# Side-chain substitutions in a minibinder against a CdiI immunity protein

The binder covers a largely helical surface on a CdiI immunity protein domain-containing protein from Burkholderiales. One side of this surface is basic, the middle offers a tyrosine, a histidine and exposed backbone, and the other side is rich in aspartates. The binder has 64 residues, arranged as two helices and a tail.

Target sequence: MQVFPDYISKLNYYLHVMSDDGLDDFYINDLGCRAKLFDAMKADFDRFGAESQQRTLDAIEFILSSGDIEKYWRAVVPHEVPLDEVEDKPDYLRSLYEKLAGRAPSPRNFGSDVEIVYGRHSIDARR

Starting binder: SEEEVVAELLDLAQDLAEDTGLTEAQFQALFNKLVRRYRNHEELKDRRDEKFIEKHGPTAKRPR

Predicted structure:
Amino acid sequence: MQVFPDYISKLNYYLHVMSDDGLDDFYINDLGCRAKLFDAMKADFDRFGAESQQRTLDAIEFILSSGDIEKYWRAVVPHEVPLDEVEDKPDYLRSLYEKLAGRAPSPRNFGSDVEIVYGRHSIDARR
Amino acid sequence: SEEEVVAELLDLAQDLAEDTGLTEAQFQALFNKLVRRYRNHEELKDRRDEKFIEKHGPTAKRPR
């Protein structure tokens, strides 16, 4: 099974285009700020094609099940944006999944045959 | 290395520009913003902390 973490990365447009003044008042651990971010991410996710939506959700579930969330965290929250560290990273991803899918993520075993594919050139959100 | 990070930021800016239909000038401005945020990351975090204290006082707890 291939997993493409950069589908999650494509949802962060809101953070990348935020003005410096807006960013100064944005606190990722604040529930109000996070709700605005998640609304923007949901809007972008809804424009993905069905295959891309499923790959996004699979990537979130994989990261949650991996036992090594820090290894993949760059794909979830961009390190180049000067934000506070997310206090509860598993909760962030579970909440994001629920926002995007309308249901809680399911624990599942991805097995040992997972190939992690990096690179924005490897994904096409329209499919 | 910084060269590798800047290359990743260029790729990100190109991706966002395609998704939103930016002009060449808008693309360059976006890329320059991403690089500036990377290079000045700690200074920008310090500025955020100072503005929070100005707005809410030195004893206010920052949302975490």

Helix 1 of the binder lies against target Lys10, Tyr13, His16 and Arg120. Helix 2 runs from target His16 past Pro82 to the acidic stretch between Asp20 and Asp25, and the tail rests on target Tyr27.

All structures here, and all gains, losses and ties, are computed estimates rather than measurements. Each variant is made from the best design so far, called the parent, and compared with it.

## 1. P63Y and R64N

Both substitutions are in the binder's tail, where Pro63 rests on target Tyr27 and Arg64 grazes target Asn29, Asp30 and Glu87. The variant is less likely to bind, by the model. It cannot be placed reliably, so its contacts are unknown. Losing proline's rigidity may loosen the tail, but the two effects cannot be separated.

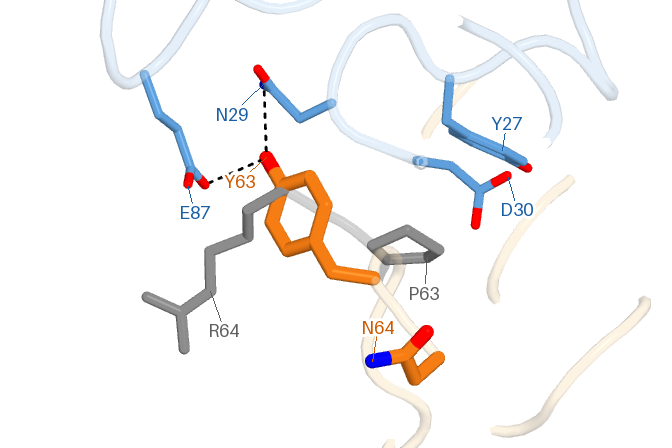
P63Y and R64N near target Tyr27, Asn29, Asp30 and Glu87, with old side chains in gray, new ones in orange and target residues in blue. These views use one predicted model apiece and draw its polar contacts as dashes; some don't hold up in repeat predictions, and the text doesn't count them.

## 2. D11Q

D11Q removes a negative charge from helix 1, where Asp11 has no lasting contact with the target. The variant scores about level with the parent. Gln11 finds no partner either, which probably explains the tie. The loss of a distant salt bridge, from binder Lys51 to target Asp21, has no evident cost.

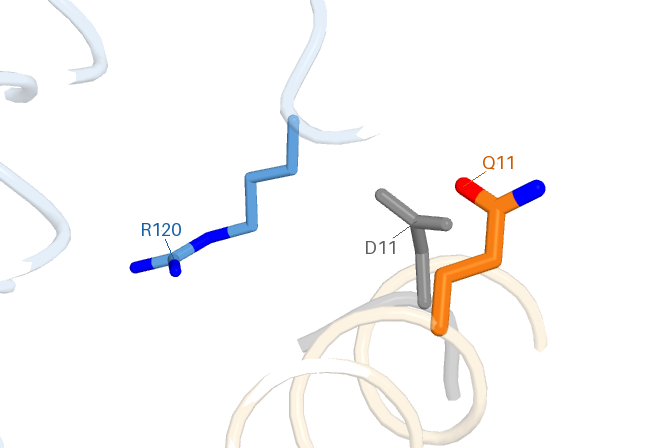
D11Q, shown with target Arg120.

## 3. K33H and L34Q

These substitutions alter neighbors on helix 2: Lys33 hydrogen-bonds to the backbone of target Val17, and Leu34 lies against target His16. Predicted binding is essentially unchanged. His33 bonds to the backbone of target His16 and Met18 instead, while Gln34 only brushes His16 and Glu80. Either both positions are tolerant, or a gain at one offsets a loss at the other.

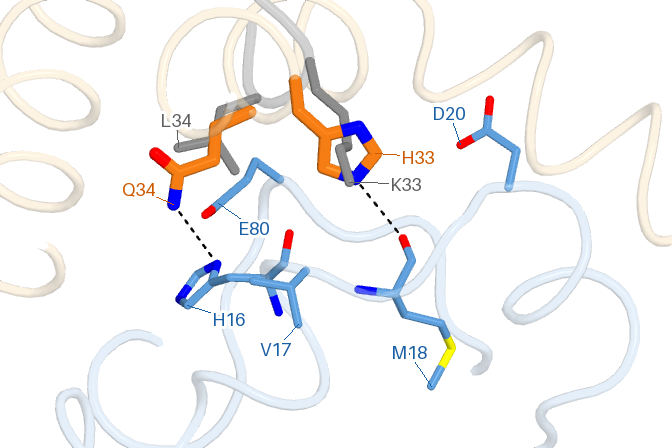
K33H and L34Q beside target His16, Val17, Met18 and Glu80.

## 4. R37K

Binder Arg37, on helix 2, hydrogen-bonds to the backbone of target Leu15, His16 and Met18 and forms a salt bridge with Asp20. With R37K, the design is expected to be a weaker binder, and no dependable pose emerges. Lysine keeps the charge, so what is missed is probably arginine's flat guanidinium group, which can reach several backbone carbonyls at once.

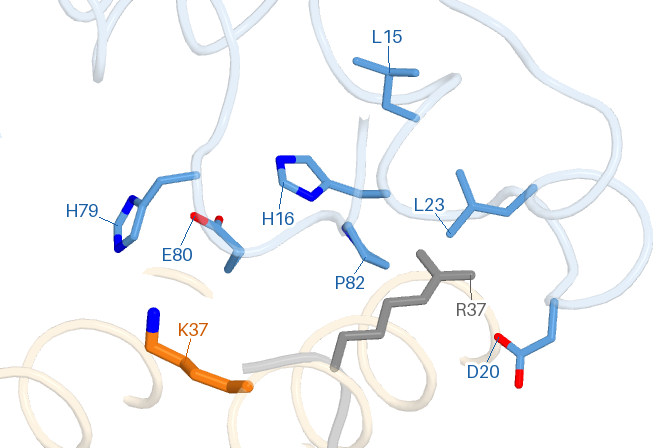
R37K laid onto the parent's pose, near target Leu15, His16 and Asp20.

## 5. R47Y

R47Y replaces a helix 2 arginine that bonds to the backbone of target Asp20 and pairs with Asp24. This variant scores below the parent. Its position on the target is uncertain, but a neutral tyrosine cannot form a salt bridge and is likely a poorer match for this acidic patch.

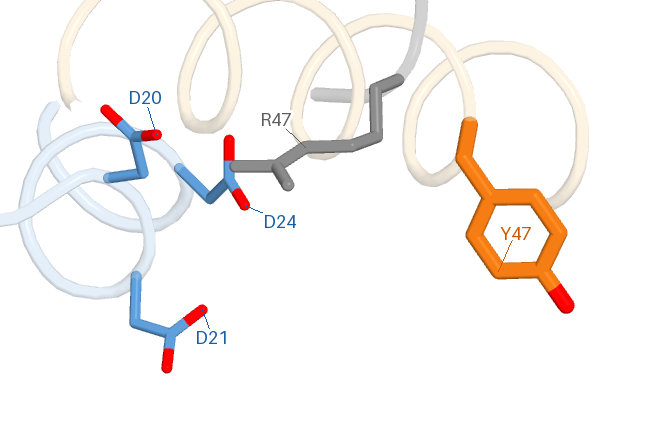
R47Y superimposed on the parent's pose, with target Asp20, Asp21 and Asp24.

## 6. E8Q and K33R

Binder Glu8, on helix 1, has no regular partner in this parent, while Lys33 bonds to the backbone of target Val17. Substituting both leaves the design about as likely to bind, by the model. Gln8 stays free, and Arg33 keeps the backbone bond, apparently standing in well for lysine. Binder Lys55 loses its salt bridge to target Asp25.

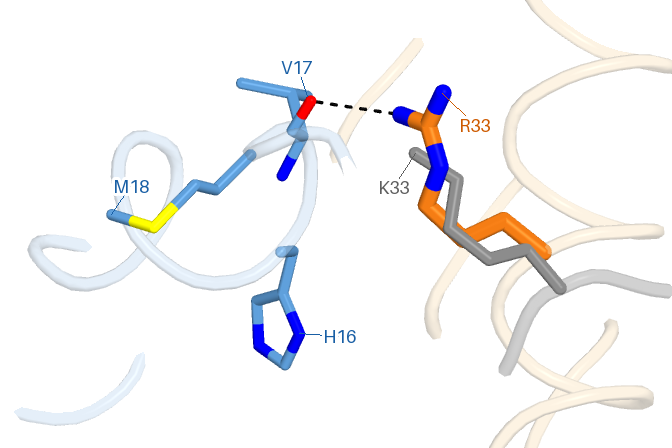
K33R next to target His16, Val17 and Met18.

## 7. R48W

R48W puts tryptophan on helix 2, where Arg48 bonds to the backbone of target Leu23 and Phe26, leans on Asp24 and pairs with Asp84. The substitution is predicted to weaken binding. The model settles on no clear arrangement for the complex. Presumably a bulky, neutral indole cannot replace arginine's charge and spread of hydrogen-bond donors.

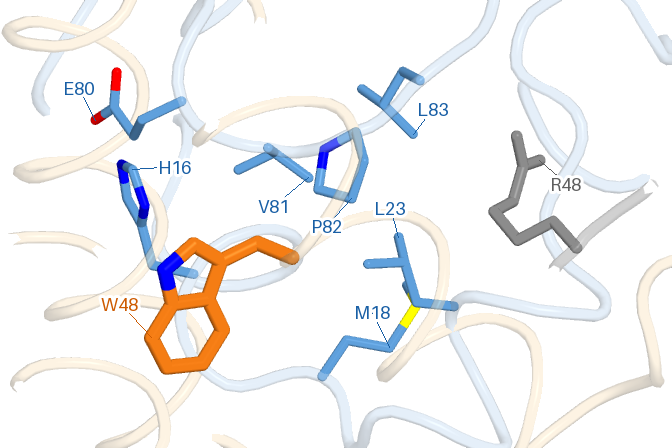
R48W laid onto the parent's pose, among target Leu23, Glu80, Val81, Pro82 and Leu83.

## 8. T20H

At the end of helix 1, binder Thr20 sits against target Tyr13. T20H scores far above the parent and is carried forward as the new one.

His20 keeps the tyrosine contact and adds a hydrogen bond to target Arg47. Imidazole reaches farther than threonine and offers both a flat face and an acceptor nitrogen, which probably secures this end of the helix. The predicted gain comes despite lost salt bridges from binder Arg37, Lys51 and Lys55 to target Asp20, Asp21 and Asp25, respectively.

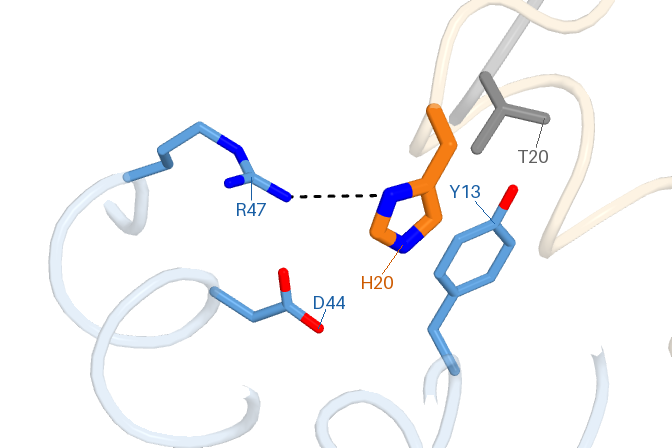
T20H with target Tyr13, Asp44 and Arg47.

## 9. R37D and R62M

In the new parent, binder Arg37 retains its backbone bonds and touches target Pro82, while Arg62 in the tail lies on target Tyr27. The double substitution is expected to give a much weaker binder. Met62 preserves the tyrosine contact, but Asp37 loses the backbone bonds and brings a negative charge close to target Asp20. Binder Lys33 also switches backbone partners. The charge reversal is the likelier cause, though it is not tested alone.

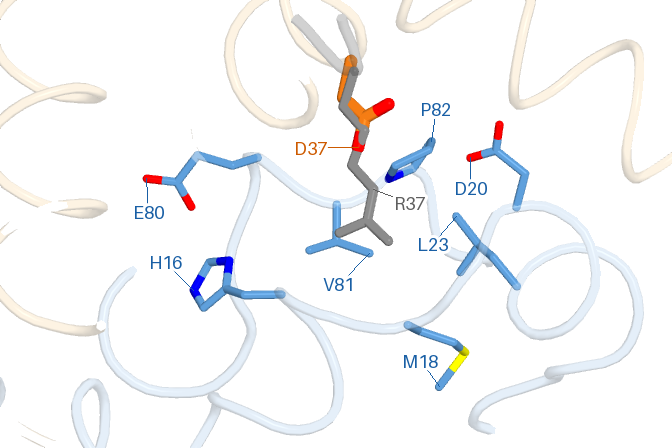
R37D facing target His16, Met18, Asp20 and Pro82.

## 10. L12D and K33T

Leu12 on helix 1 contacts target Glu80 and Arg120, and binder Lys33 bonds to the backbone of target Val17 and Met18. Together, L12D and K33T make little difference to predicted binding.

Asp12 pairs with target Arg120 but sits near the like-charged Glu80, and Thr33 gives up the backbone bonds. Elsewhere, binder Leu9 and Leu22 gain packing, and Arg37 regains its salt bridge to target Asp20. Gains and losses may simply cancel.

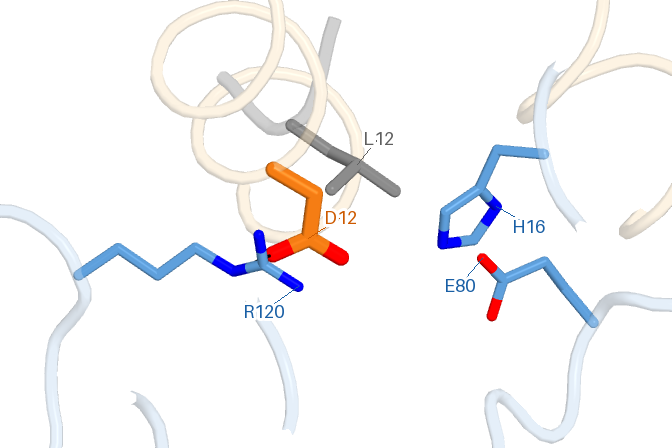
L12D near target His16, Glu80 and Arg120.

## 11. D19I and L34M

Asp19, late in helix 1, forms a salt bridge with target Lys10, and binder Leu34 touches target His16. With both substituted, the design is more likely to bind, by the model, and becomes the parent.

Ile19 packs against target Lys10, and its backbone hydrogen-bonds to target Arg47. Met34 stays on target His16. Along helix 1, Glu8 now pairs with target Arg74, Leu9 meets target Glu80, and Asp11 takes over from Leu12 against target Arg120. Packing on the lysine's hydrocarbon stem may be worth more than an exposed salt bridge, but neither substitution can be credited alone.

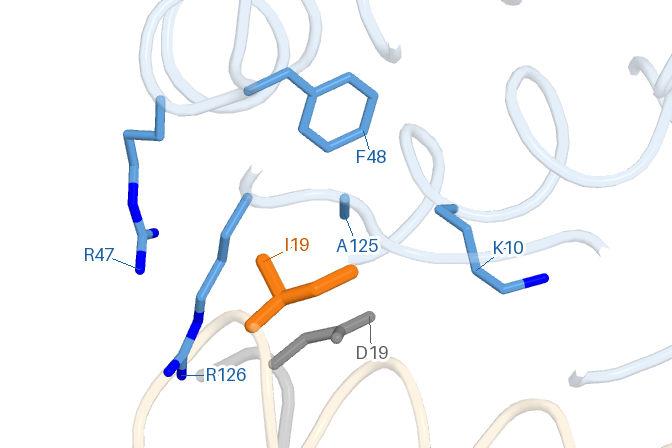
D19I beside target Lys10, Arg47 and Phe48.

## 12. D11G and I19L

D11G removes the binder side chain now resting on target Arg120, and I19L reshapes the one against target Lys10. The variant scores much as the parent does. Gly11 hardly reaches the arginine, and Leu19 loses the lysine packing but keeps the backbone bond to target Arg47. Neither side-chain contact therefore seems essential.

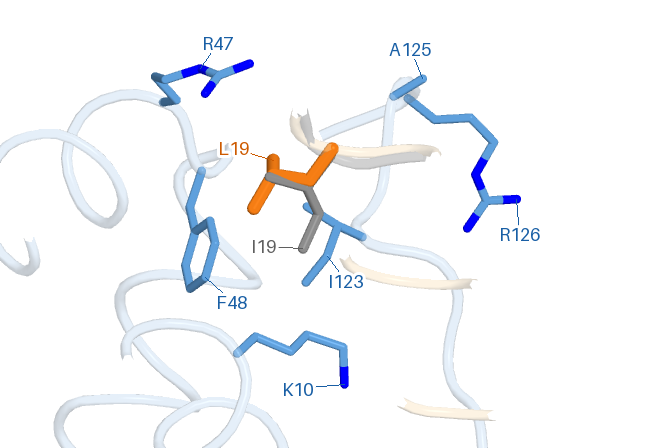
I19L with target Lys10, Arg47, Phe48 and Ile123.

## 13. D11E

D11E lengthens the binder's acidic side chain beside target Arg120 by one carbon. The design is expected to be neither a stronger nor a weaker binder. Glu11 makes only glancing contact with the arginine, so the extra reach seems to offer nothing useful.

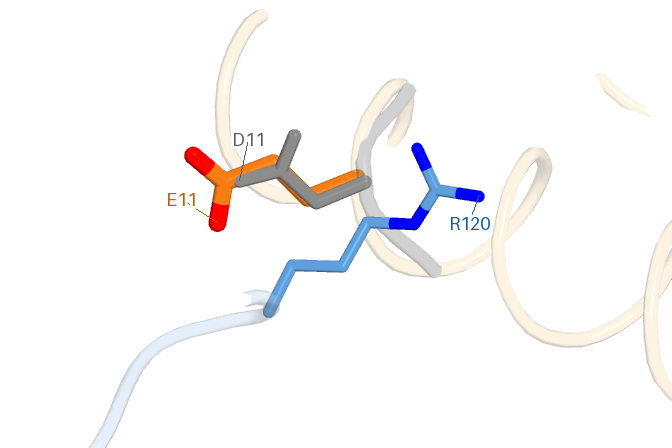
D11E alongside target Arg120.

## 14. E8Y and R37K

Binder Glu8 pairs with target Arg74. Binder Arg37 holds the backbone of target Leu15, His16 and Met18, pairs with Asp20 and touches Glu80. Substituting both is predicted to weaken binding greatly, and the resulting pose is too uncertain to interpret. R37K already scores below an earlier parent on its own, making it a likely contributor, and removing the Glu8 salt bridge may add to the cost.

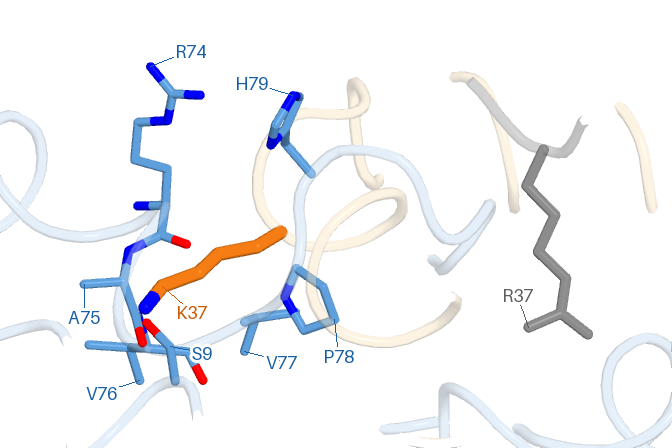
R37K, with the variant laid onto the parent's pose and target Ser9 and Arg74 through His79 drawn.

## 15. D11W

D11W places a large aromatic ring where binder Asp11 meets target Arg120. By the model, the likelihood of binding hardly moves. Trp11 covers target Gly119 as well as Arg120, while binder Asp15 stops packing against target Lys10. With glutamine, glycine and glutamate also tolerated, position 11 appears to lie on the rim of the interface.

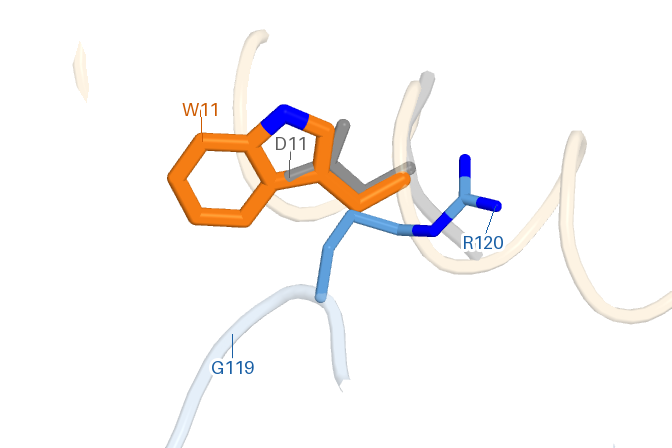
D11W against target Gly119 and Arg120.

## 16. R64K

The binder's last residue, Arg64, lies against target Glu87. R64K scores on a par with the parent. Lys64 keeps that contact and adds a main-chain hydrogen bond to the backbone of target Asp30, while binder Gln14 loses its bond to target Arg120. An extra bond at a presumably mobile chain end may count for little.

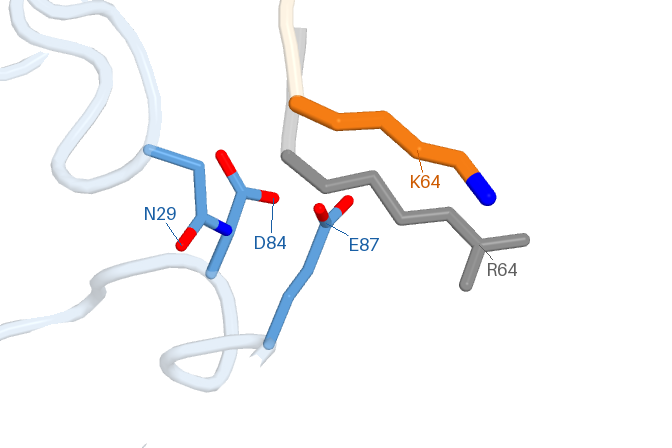
R64K near target Asn29, Asp84 and Glu87.

## 17. I19M and L30Y

Binder Ile19 contacts target Lys10 and Arg47, while Leu30 on helix 2 rests on target His16. With I19M and L30Y, the design is far less likely to bind, by the model.

Met19 keeps those contacts and extends to target Asp44 and Phe48, whereas Tyr30 lies on target Val17 instead of His16. Binder Leu12 regains packing on target Arg120, but binder Gln14, Asp15 and Glu18 lose their polar bonds to it. The new side chains may shift helix 1 and disturb this network, and either could be responsible.

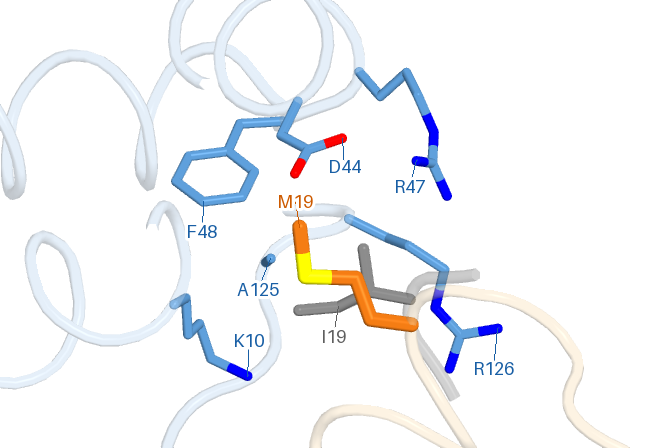
I19M among target Lys10, Asp44, Arg47 and Phe48.

## 18. R36Y

R36Y replaces a helix 2 arginine that forms a salt bridge with target Asp20. Predicted binding stays about the same. Tyr36 merely skims the aspartate, suggesting that this bridge is dispensable, perhaps because binder Arg37 can pair with the same residue.

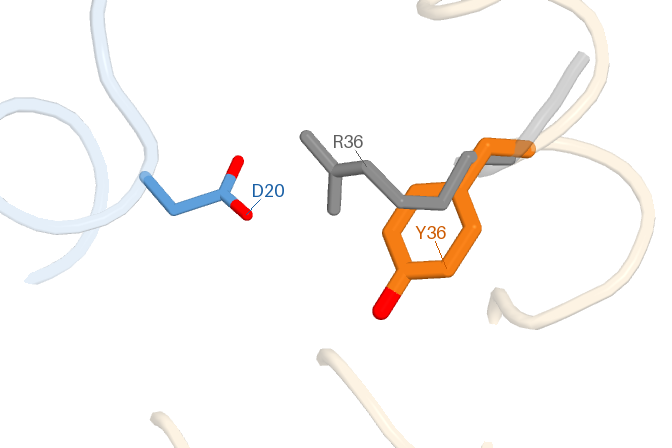
R36Y beside target Asp20.

## The best design and what the target favors

The best design is variant 11, which carries D19I, T20H and L34M. It scores far above the start, and its interface is predicted with confidence.

Final binder: SEEEVVAELLDLAQDLAEIHGLTEAQFQALFNKMVRRYRNHEELKDRRDEKFIEKHGPTAKRPR

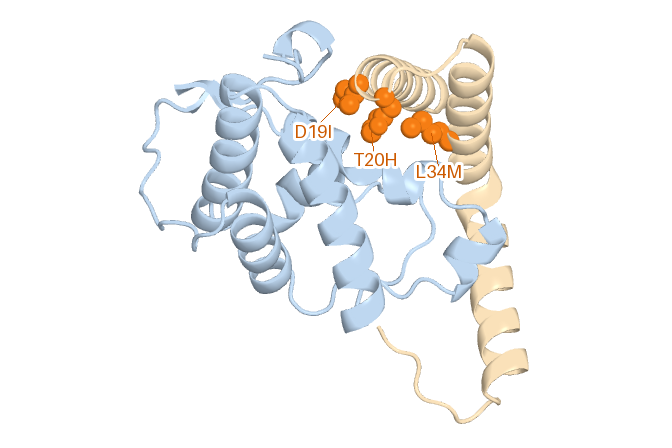
The final complex, with the target in pale blue, the binder in pale orange and side chains that differ from the start as orange spheres.

On binder helix 2, the predictions favor arginine at positions 37, 47 and 48, where it combines hydrogen bonds to the target's backbone with salt bridges to its aspartates. Charge alone appears insufficient at 37, since even lysine scores lower. Aromatic replacements at 47 and 48 are disfavored, as is probably an acid at 37.

On helix 1, the clearest preference is for histidine at 20, touching target Tyr13 and Arg47. Isoleucine at 19 is favored together with methionine at 34. Binder Gln14, Asp15 and Glu18 complement target Arg120 and look worth keeping, though none is substituted directly. Binder positions 11, 33 and 36 appear permissive, whereas the pairs I19M with L30Y and P63Y with R64N are best avoided. Overall, the predictions favor a binder that keeps its arginines on the target's backbone and acidic patch while securing the end of helix 1 with a ring that can both pack and hydrogen-bond.